Target, the LtfC/p132/Gp6 beta-sandwich domain-containing protein: MIGNVAIVDRINLIQGQDLAHRWDVPAGDGLPAGTTVTLYMYSHNFSETLGIWPSIDVDTSGASFFIEAEDLEPIPAGARFRVYLIYPDSPKPRLVWILGTVSRQG

Starting nanobody, numbered sequentially along the chain: QVQLVESGGGLVQAGGSLRLSCAVSGRTLSIFFMGWFRQAPGKEREFVAGIVVSDGDTYVADSAKGRFTISRDNAKNSVYLQMDSLKPEDTALYYCAAIDKSEGSRFKEEKKYSYWGQGTQVTVSS

The predicted pose of the binder on its target:
Amino acid sequence: MIGNVAIVDRINLIQGQDLAHRWDVPAGDGLPAGTTVTLYMYSHNFSETLGIWPSIDVDTSGASFFIEAEDLEPIPAGARFRVYLIYPDSPKPRLVWILGTVSRQG
Amino acid sequence: QVQLVESGGGLVQAGGSLRLSCAVSGRTLSIFFMGWFRQAPGKEREFVAGIVVSDGDTYVADSAKGRFTISRDNAKNSVYLQMDSLKPEDTALYYCAAIDKSEGSRFKEEKKYSYWGQGTQVTVSS
């Protein structure tokens, strides 16, 4: 297989609930120091970017996010998301680490 | 503390071009997203364009698509707004603004921006 293969996941939102989540990398060398990790949310057809959040914590084992419920309120079920990595060393490749859809229970 | 200083505004005829600059100083590593807003007389301030600092993804408001380009020079800690094919309705006070990494957000909403410049006037004559 040629090219990066992203992890497929789902983000479930509940009205009024903060999103606190961590994605871990599989066993191996881990994320280099200086890696940036950013969560993007999009409309279902990717025509609009609905929100962009940096990770609050990145270490060799993964990255963590905390997003307040107020910021998530307008994100509809069926929205799409991607988590991008940018590695620190030239040529600083940007990879889709995780992608998927947003669901809601309120 | 982050400080933003705009420059490059002025008077230009319709169809002309201007390049706005935003110099960023202070705790520049805390910045996640840089944006340009504008406010015409009697109107609310509106998003014009923005850029994600980490990866350079850009966003331009519908009213400016195809005419305005945002870019960033990491070495100079500066963000630029290239404005081409200017129209009289582009006349406004243009502000540079920034979202702190702690905020992340819906970047079109001015309330999410922690840091603001003083503004630079752009006037487009017919």
């Amino acid at each position: 297989m040629i090219g990066n293969v992203a992890i497929v996941d789902r983000i479930n939102l509940i009205q009024g609930q903060d999103l606190a989540h961590r994605w871990d990398v599989p066993a191996g060398d881990g994320l280099p120091a200086g890696t940036t990790v950013t969560l993007y949310m999009y409309s279902h057809n990717f025509s609009e970017t609905l929100g962009i959040w940096p990770s609050i914590d990145v270490d060799t084992s993964g990255a963590s996010f905390f997003i307040e419920a107020e910021d998530l309120e307008p994100i509809p079920a069926g929205a799409r998301f991607r988590v991008y990595l940018i590695y620190p060393d030239s040529p600083k490749p940007r990879l889709v680490w995780i992608l998927g859809t947003v669901s809601r229970q309120g | 503390q982050v400080q933003l200083v705009e420059s490059g505004g002025g008077l230009v005829q319709a169809g002309g071009s201007l390049r706005l600059s935003c110099a960023v100083s202070g705790r520049t590593l805390s910045i996640f997203f840089m944006g340009w807003f504008r406010q015409a007389p009697g109107k609310e301030r509106e998003f014009v364009a923005g850029i994600v600092v980490s990866d350079g993804d850009t966003y331009v408001a519908d009213s400016a698509k195809g005419r305005f380009t945002i870019s960033r020079d990491n070495a100079k800690n500066s963000v630029y707004l290239q404005m081409d094919s200017l129209k009289p309705e582009d006349t406004a006070l243009y502000y540079c603004a920034a979202i702190d990494k702690s905020e992340g957000s819906r970047f079109k909403e001015e309330k999410k921006y922690s840091y603001w410049g003083q503004g630079t006037q752009v006037t487009v004559s017919s």

Every structure and binding outcome here is a computed prediction, not a measurement.

## Variant 1

Q: What does E103G/R106P do in the binder's CDR3?

A: It is predicted to stabilize the complex and becomes the parent. Proline gives up R106's salt bridge to target D71 and its hydrogen bonds to the nearby backbone, while E103 had little contact to lose. Binder V52, S54 and S105 gain contacts with target I52, T36 and G51, respectively, so a better overall fit may outweigh the lost bonds.

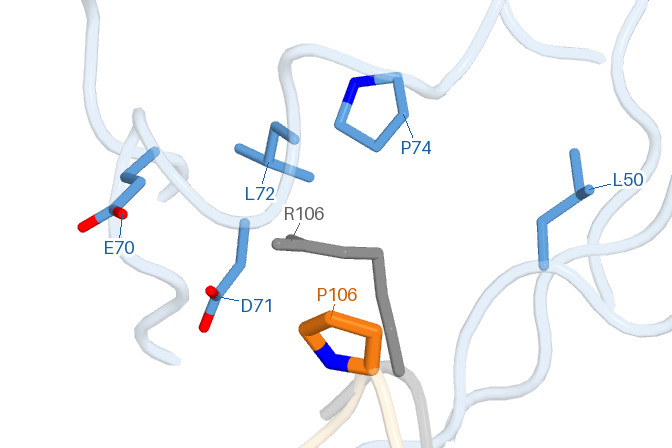
R106P near target E70, D71 and P74, with the old side chain gray, the new one orange and target residues blue. Here and below, any dashes link polar atoms that lie close in one sampled model; some don't hold up in repeat predictions, and the text doesn't count them.

## Variant 2

Q: How does S54F/P106R compare?

A: It underperforms badly in silico. Arginine recovers its bonds around target D71, but in CDR2, F54 only grazes target T36, where serine sat snugly. Binder D57 also loses its hydrogen bond to target Y40. The restored salt bridge is evidently not enough.

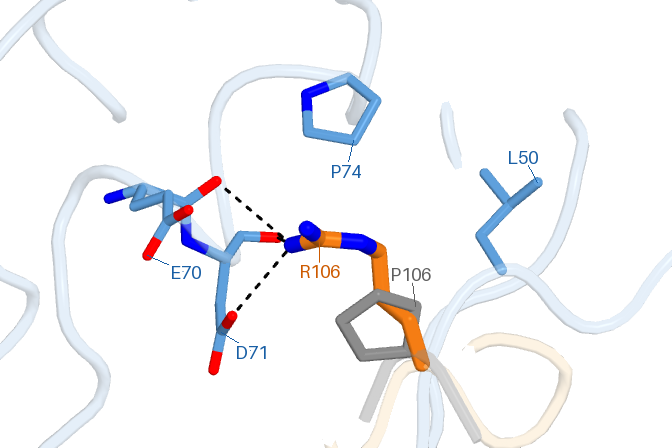
P106R beside target E70, D71 and P74.

## Variant 3

Q: What follows from F32R/D57L/G104S/S105L, spanning all three CDRs?

A: The swaps are predicted to destabilize the complex severely, and no reliable binding geometry emerges. In the parent, F32 lies against target T38, I52, W53 and P54, and D57 bonds to target Y40 and R94. Arginine brings charge to a largely hydrophobic patch and leucine removes D57's polar group; either could be costly.

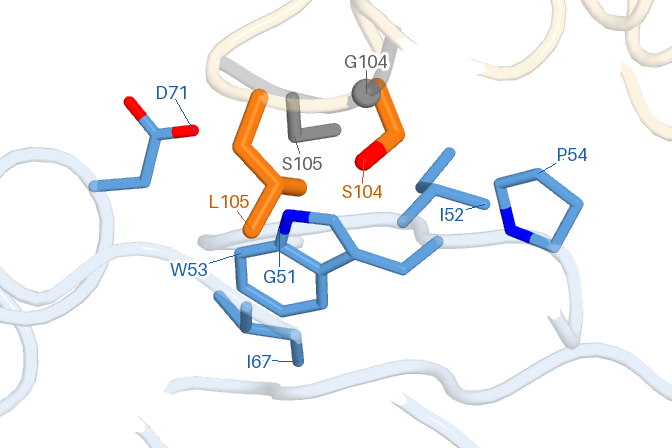
S105L/G104S laid onto the parent's pose, near target I52, W53 and P54.

## Variant 4

Q: Where does S54D/S105G/E109L/S114A lead?

A: This variant outperforms in silico and is carried forward. G105 keeps the backbone hydrogen bond to the target strand at I52, showing that this link needs no side chain. D54 meets target T36 only lightly, positions 109 and 114 make no lasting contact, and binder P106 settles against target D71. No single swap can be credited.

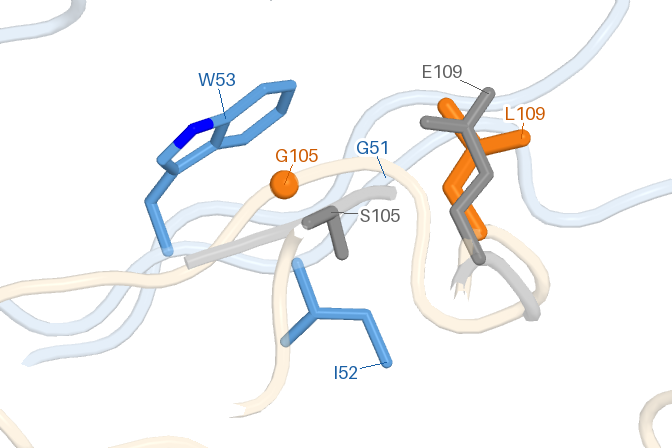
S105G/E109L, with target G51, I52 and W53.

## Variant 5

Q: How does F32L/D54H/G105M fare?

A: It underperforms heavily in silico, with no dependable pose. Leucine lacks F32's broad ring, and methionine adds bulk where the binder's backbone meets target I52. Both are plausible causes, as is the larger histidine near target T36.

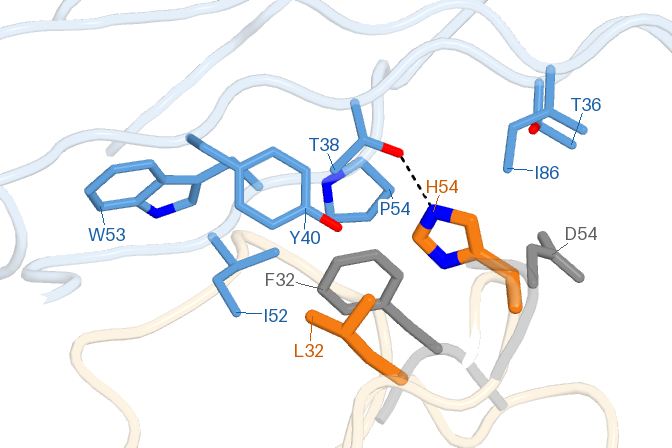
F32L/D54H near target T36, T38, I52 and W53.

## Variant 6

Q: What comes of D55E/K112Y?

A: The pair is predicted to destabilize the complex greatly. In CDR2, the longer E55 keeps the salt bridge to target R94 but hydrogen-bonds to target T38 instead of Y40. In CDR3, tyrosine still reaches target D71 but cannot replace lysine's salt bridge. Acid length, the lost charge or both may matter.

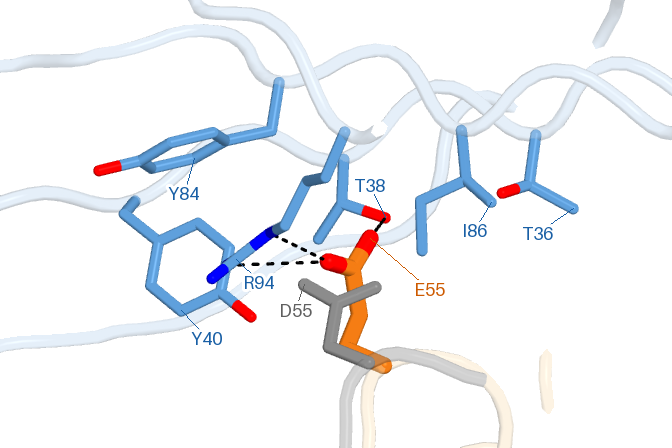
D55E among target T38, Y40, I86 and R94.

## Variant 7

Q: What happens with F32L/F33H in CDR1?

A: In silico, it underperforms by a wide margin and cannot be placed on the target with confidence. Leucine again replaces the ring over the target's I52–P54 stretch, and a more polar histidine replaces F33, which only brushed target I52. The patch probably prefers fuller hydrophobic cover.

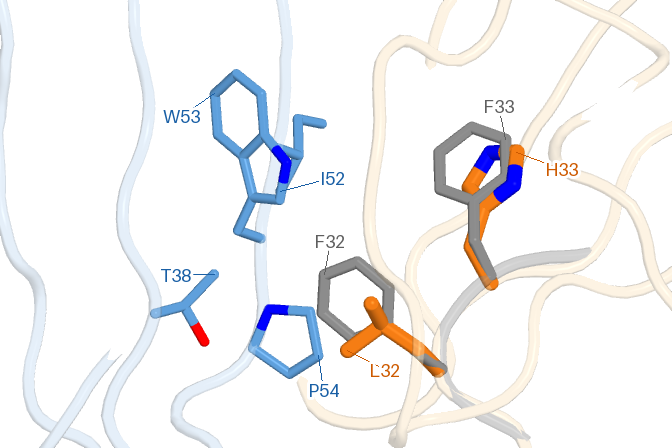
F32L/F33H laid onto the parent's pose, with target T38, I52, W53 and P54.

## Variant 8

Q: What is the effect of F33I/V53W/F107I?

A: The trio is predicted to stabilize the complex and becomes the parent. I33 now rests against target I52, and I107 keeps its own contact there while letting go of target T49, which binder Y59 now hydrogen-bonds. Position 53 stays clear of the target, and binder P106 eases away from target D71. Branched aliphatic chains may nest better around I52 than the rings did.

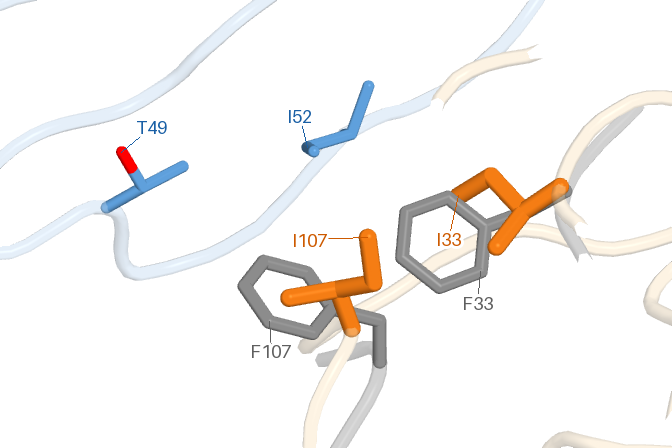
F107I/F33I beside target T49 and I52.

## Variant 9

Q: How does the binder respond to F32Y/I33P?

A: It underperforms sharply in silico, leaving its placement uncertain. Tyrosine adds a hydroxyl to the ring covering target I52–P54. Proline removes the isoleucine that met target I52 and may distort CDR1's backbone.

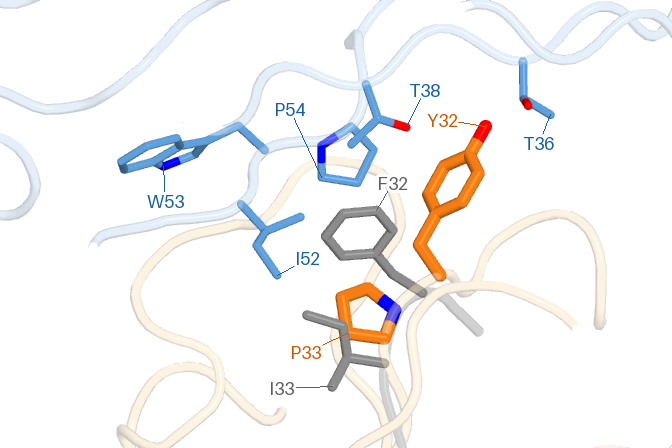
F32Y/I33P near target T38, I52, W53 and P54.

## Variant 10

Q: What does D55G/G104K/G105E bring?

A: These swaps are predicted to destabilize the complex strongly. G55 forfeits the hydrogen bonds to target T38 and Y40 and the salt bridge to R94. In CDR3, K104 and E105 only skim the target, and the backbone bond to its I52 disappears. Two polar anchors are lost together.

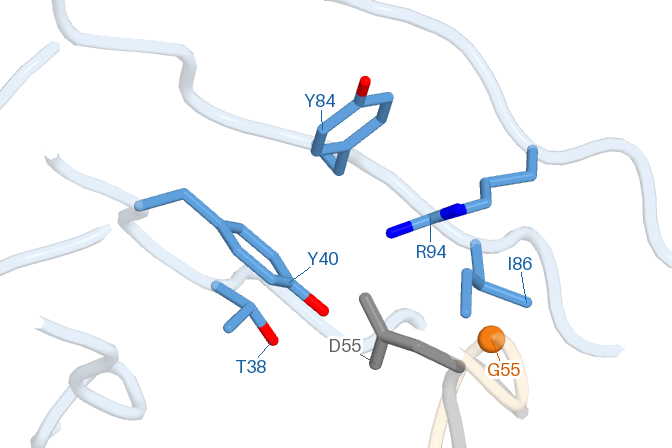
D55G beside target T38, Y40 and R94.

## Variant 11

Q: And F32W/D57I?

A: This pair underperforms markedly in silico. Tryptophan covers the same target residues as phenylalanine, but I57 merely leans on target R94, without the salt bridge or the hydrogen bond to Y40. Binder I33 and V52 also slip off target I52. The missing acid is a likely cause, though the larger ring may contribute.

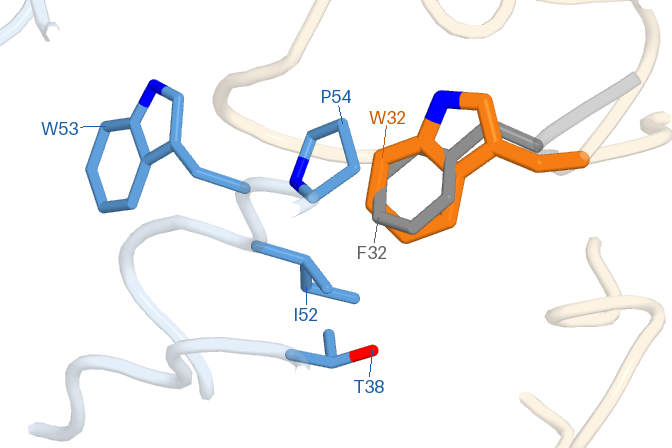
F32W against target T38, I52, W53 and P54.

## Variant 12

Q: What changes with I33L/D57Y?

A: The variant is predicted to destabilize the complex substantially. L33 retains contact with target I52. Y57 abandons the salt bridge to target R94 and hydrogen-bonds to T49, apparently displacing binder Y59 from that bond. Binder D62 also ends up near target E48, where like charges may repel.

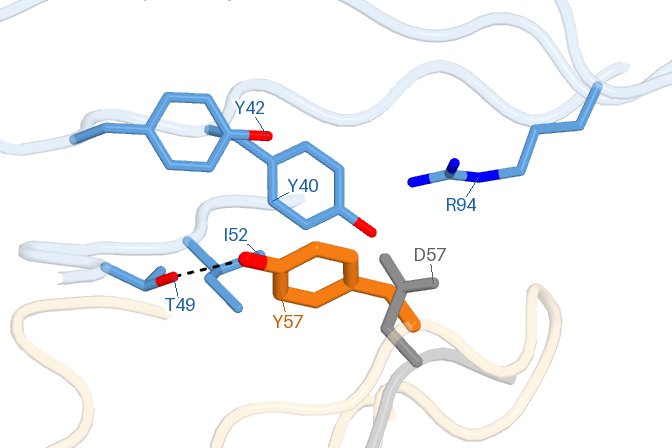
D57Y among target Y40, T49, I52 and R94.

## Variant 13

Q: How does F32Y/D55E/P106I perform?

A: It underperforms severely in silico. Y32 loses touch with target W53, and E55 makes none of aspartate's bonds to target T38, Y40 and R94. I106 gains hydrophobic contact with target L50, W53 and I75, and binder lysines form new salt bridges, but these gains do not compensate.

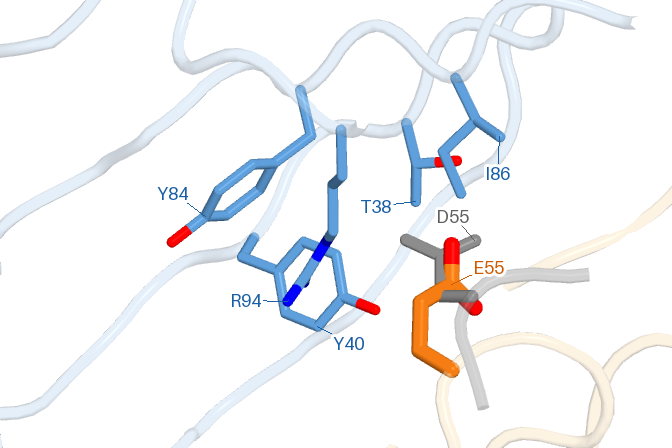
D55E near target T38, Y40 and R94.

## Variant 14

Q: What results from D57Y/G104I?

A: Together they are predicted to destabilize the complex considerably. I104 sits more closely against target W53 and P54 than glycine did. Y57, however, again trades the bonds to target Y40 and R94 for one to T49, and binder Y59 loses its hold on T49 and I52 in part. The repeated pattern casts suspicion on the tyrosine.

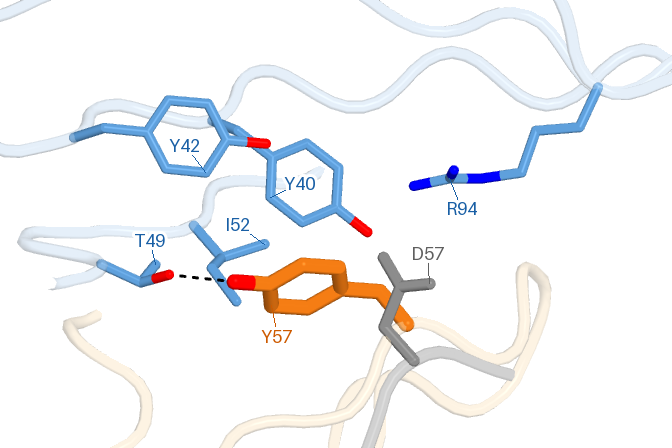
D57Y with target Y40, T49, I52 and R94.

## Variant 15

Q: Where does D55F/G105P leave the binder?

A: It underperforms greatly in silico. F55 spreads across target T36, T38, Y84, I86 and R94, and its backbone bonds to R94, but the salt bridge is gone. Proline has no amide hydrogen to donate, and position 105's backbone bond to target I52 vanishes. Binder I33 and I107 also leave I52.

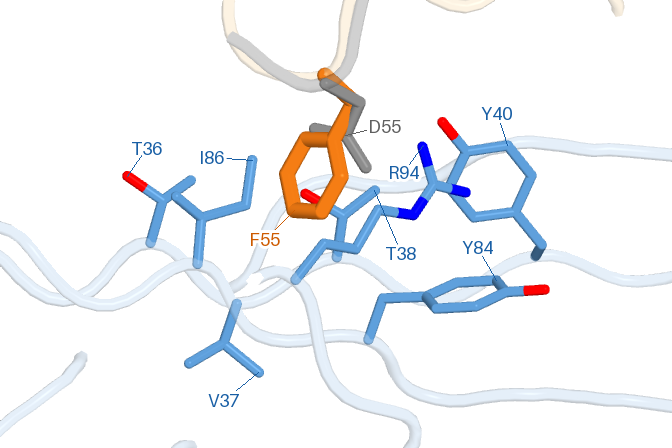
D55F among target T36, T38, Y84, I86 and R94.

## Variant 16

Q: What about F32Y/D55H/G103P/I107Q?

A: This set is predicted to destabilize the complex drastically, yielding no trustworthy pose. Histidine removes an acid that paired with target R94, glutamine puts a polar group where isoleucine met target I52, and proline may stiffen CDR3. Their effects cannot be separated from that of F32Y.

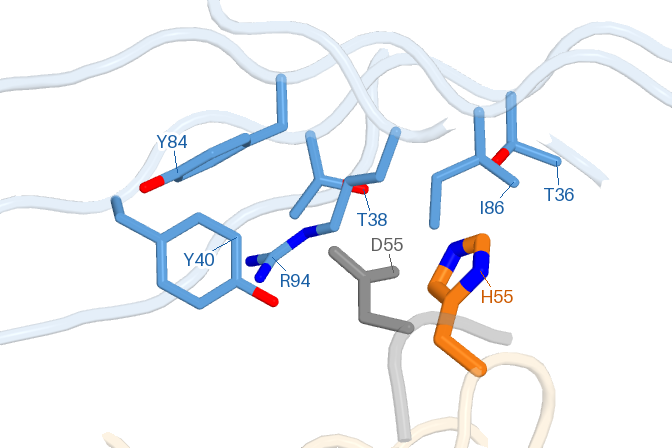
D55H near target T38, Y40 and R94.

## Variant 17

Q: How does F32Y/D54E/I107Y turn out?

A: In silico it underperforms heavily. Y32 keeps the ring's contacts and adds a hydrogen bond to the backbone of target W53, E54 still meets target T36, and Y107 reaches target T49 and I52. Binder D55 loosens against target Y40 and binder Y59 loses its bond to T49, but the contacts do not readily explain so large a drop.

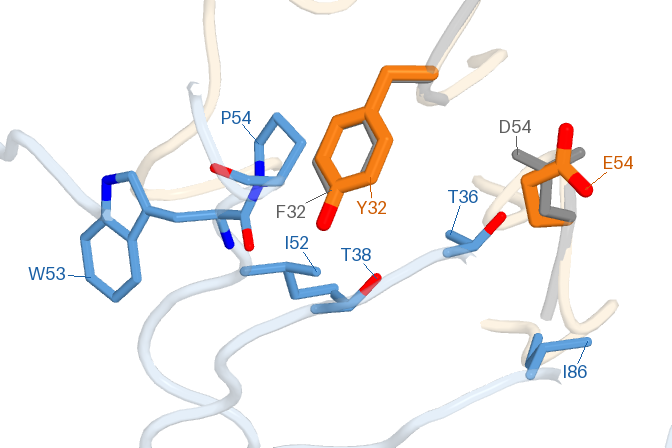
F32Y/D54E near target T36, T38, W53 and P54.

## What the predictions favor

Variant 8 is the best overall and far outperforms the starting nanobody in silico. It carries F33I/V53W/S54D/E103G/S105G/R106P/F107I/E109L/S114A.

Final sequence: QVQLVESGGGLVQAGGSLRLSCAVSGRTLSIFIMGWFRQAPGKEREFVAGIVWDDGDTYVADSAKGRFTISRDNAKNSVYLQMDSLKPEDTALYYCAAIDKSGGGPIKLEKKYAYWGQGTQVTVSS

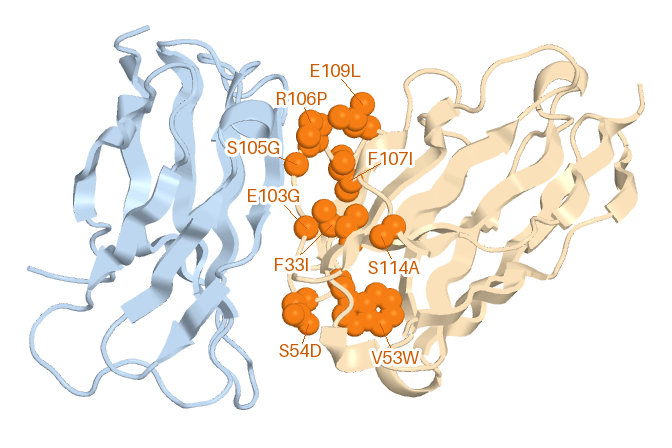
The final complex, with the target pale blue, the binder pale orange and side chains that differ from the start as orange spheres.

The predictions favor hydrophobic cover around target I52: phenylalanine at binder position 32, supported by I33, V52, Y59 and I107. Position 105 should stay small and keep its backbone hydrogen bond to that strand. Beside this patch, short acids at binder positions 55 and 57 pair with target R94 and hydrogen-bond to Y40. Binder Y59 bonds to target T49 and binder K112 pairs with target D71, whereas arginine at binder position 106 is dispensable.

The predictions argue against replacing F32, D55 or D57, adding bulk at binder positions 54, 104 or 105, and trading the polar anchors for broader contact. Because the swaps always come in combination, these are recurring patterns rather than isolated effects.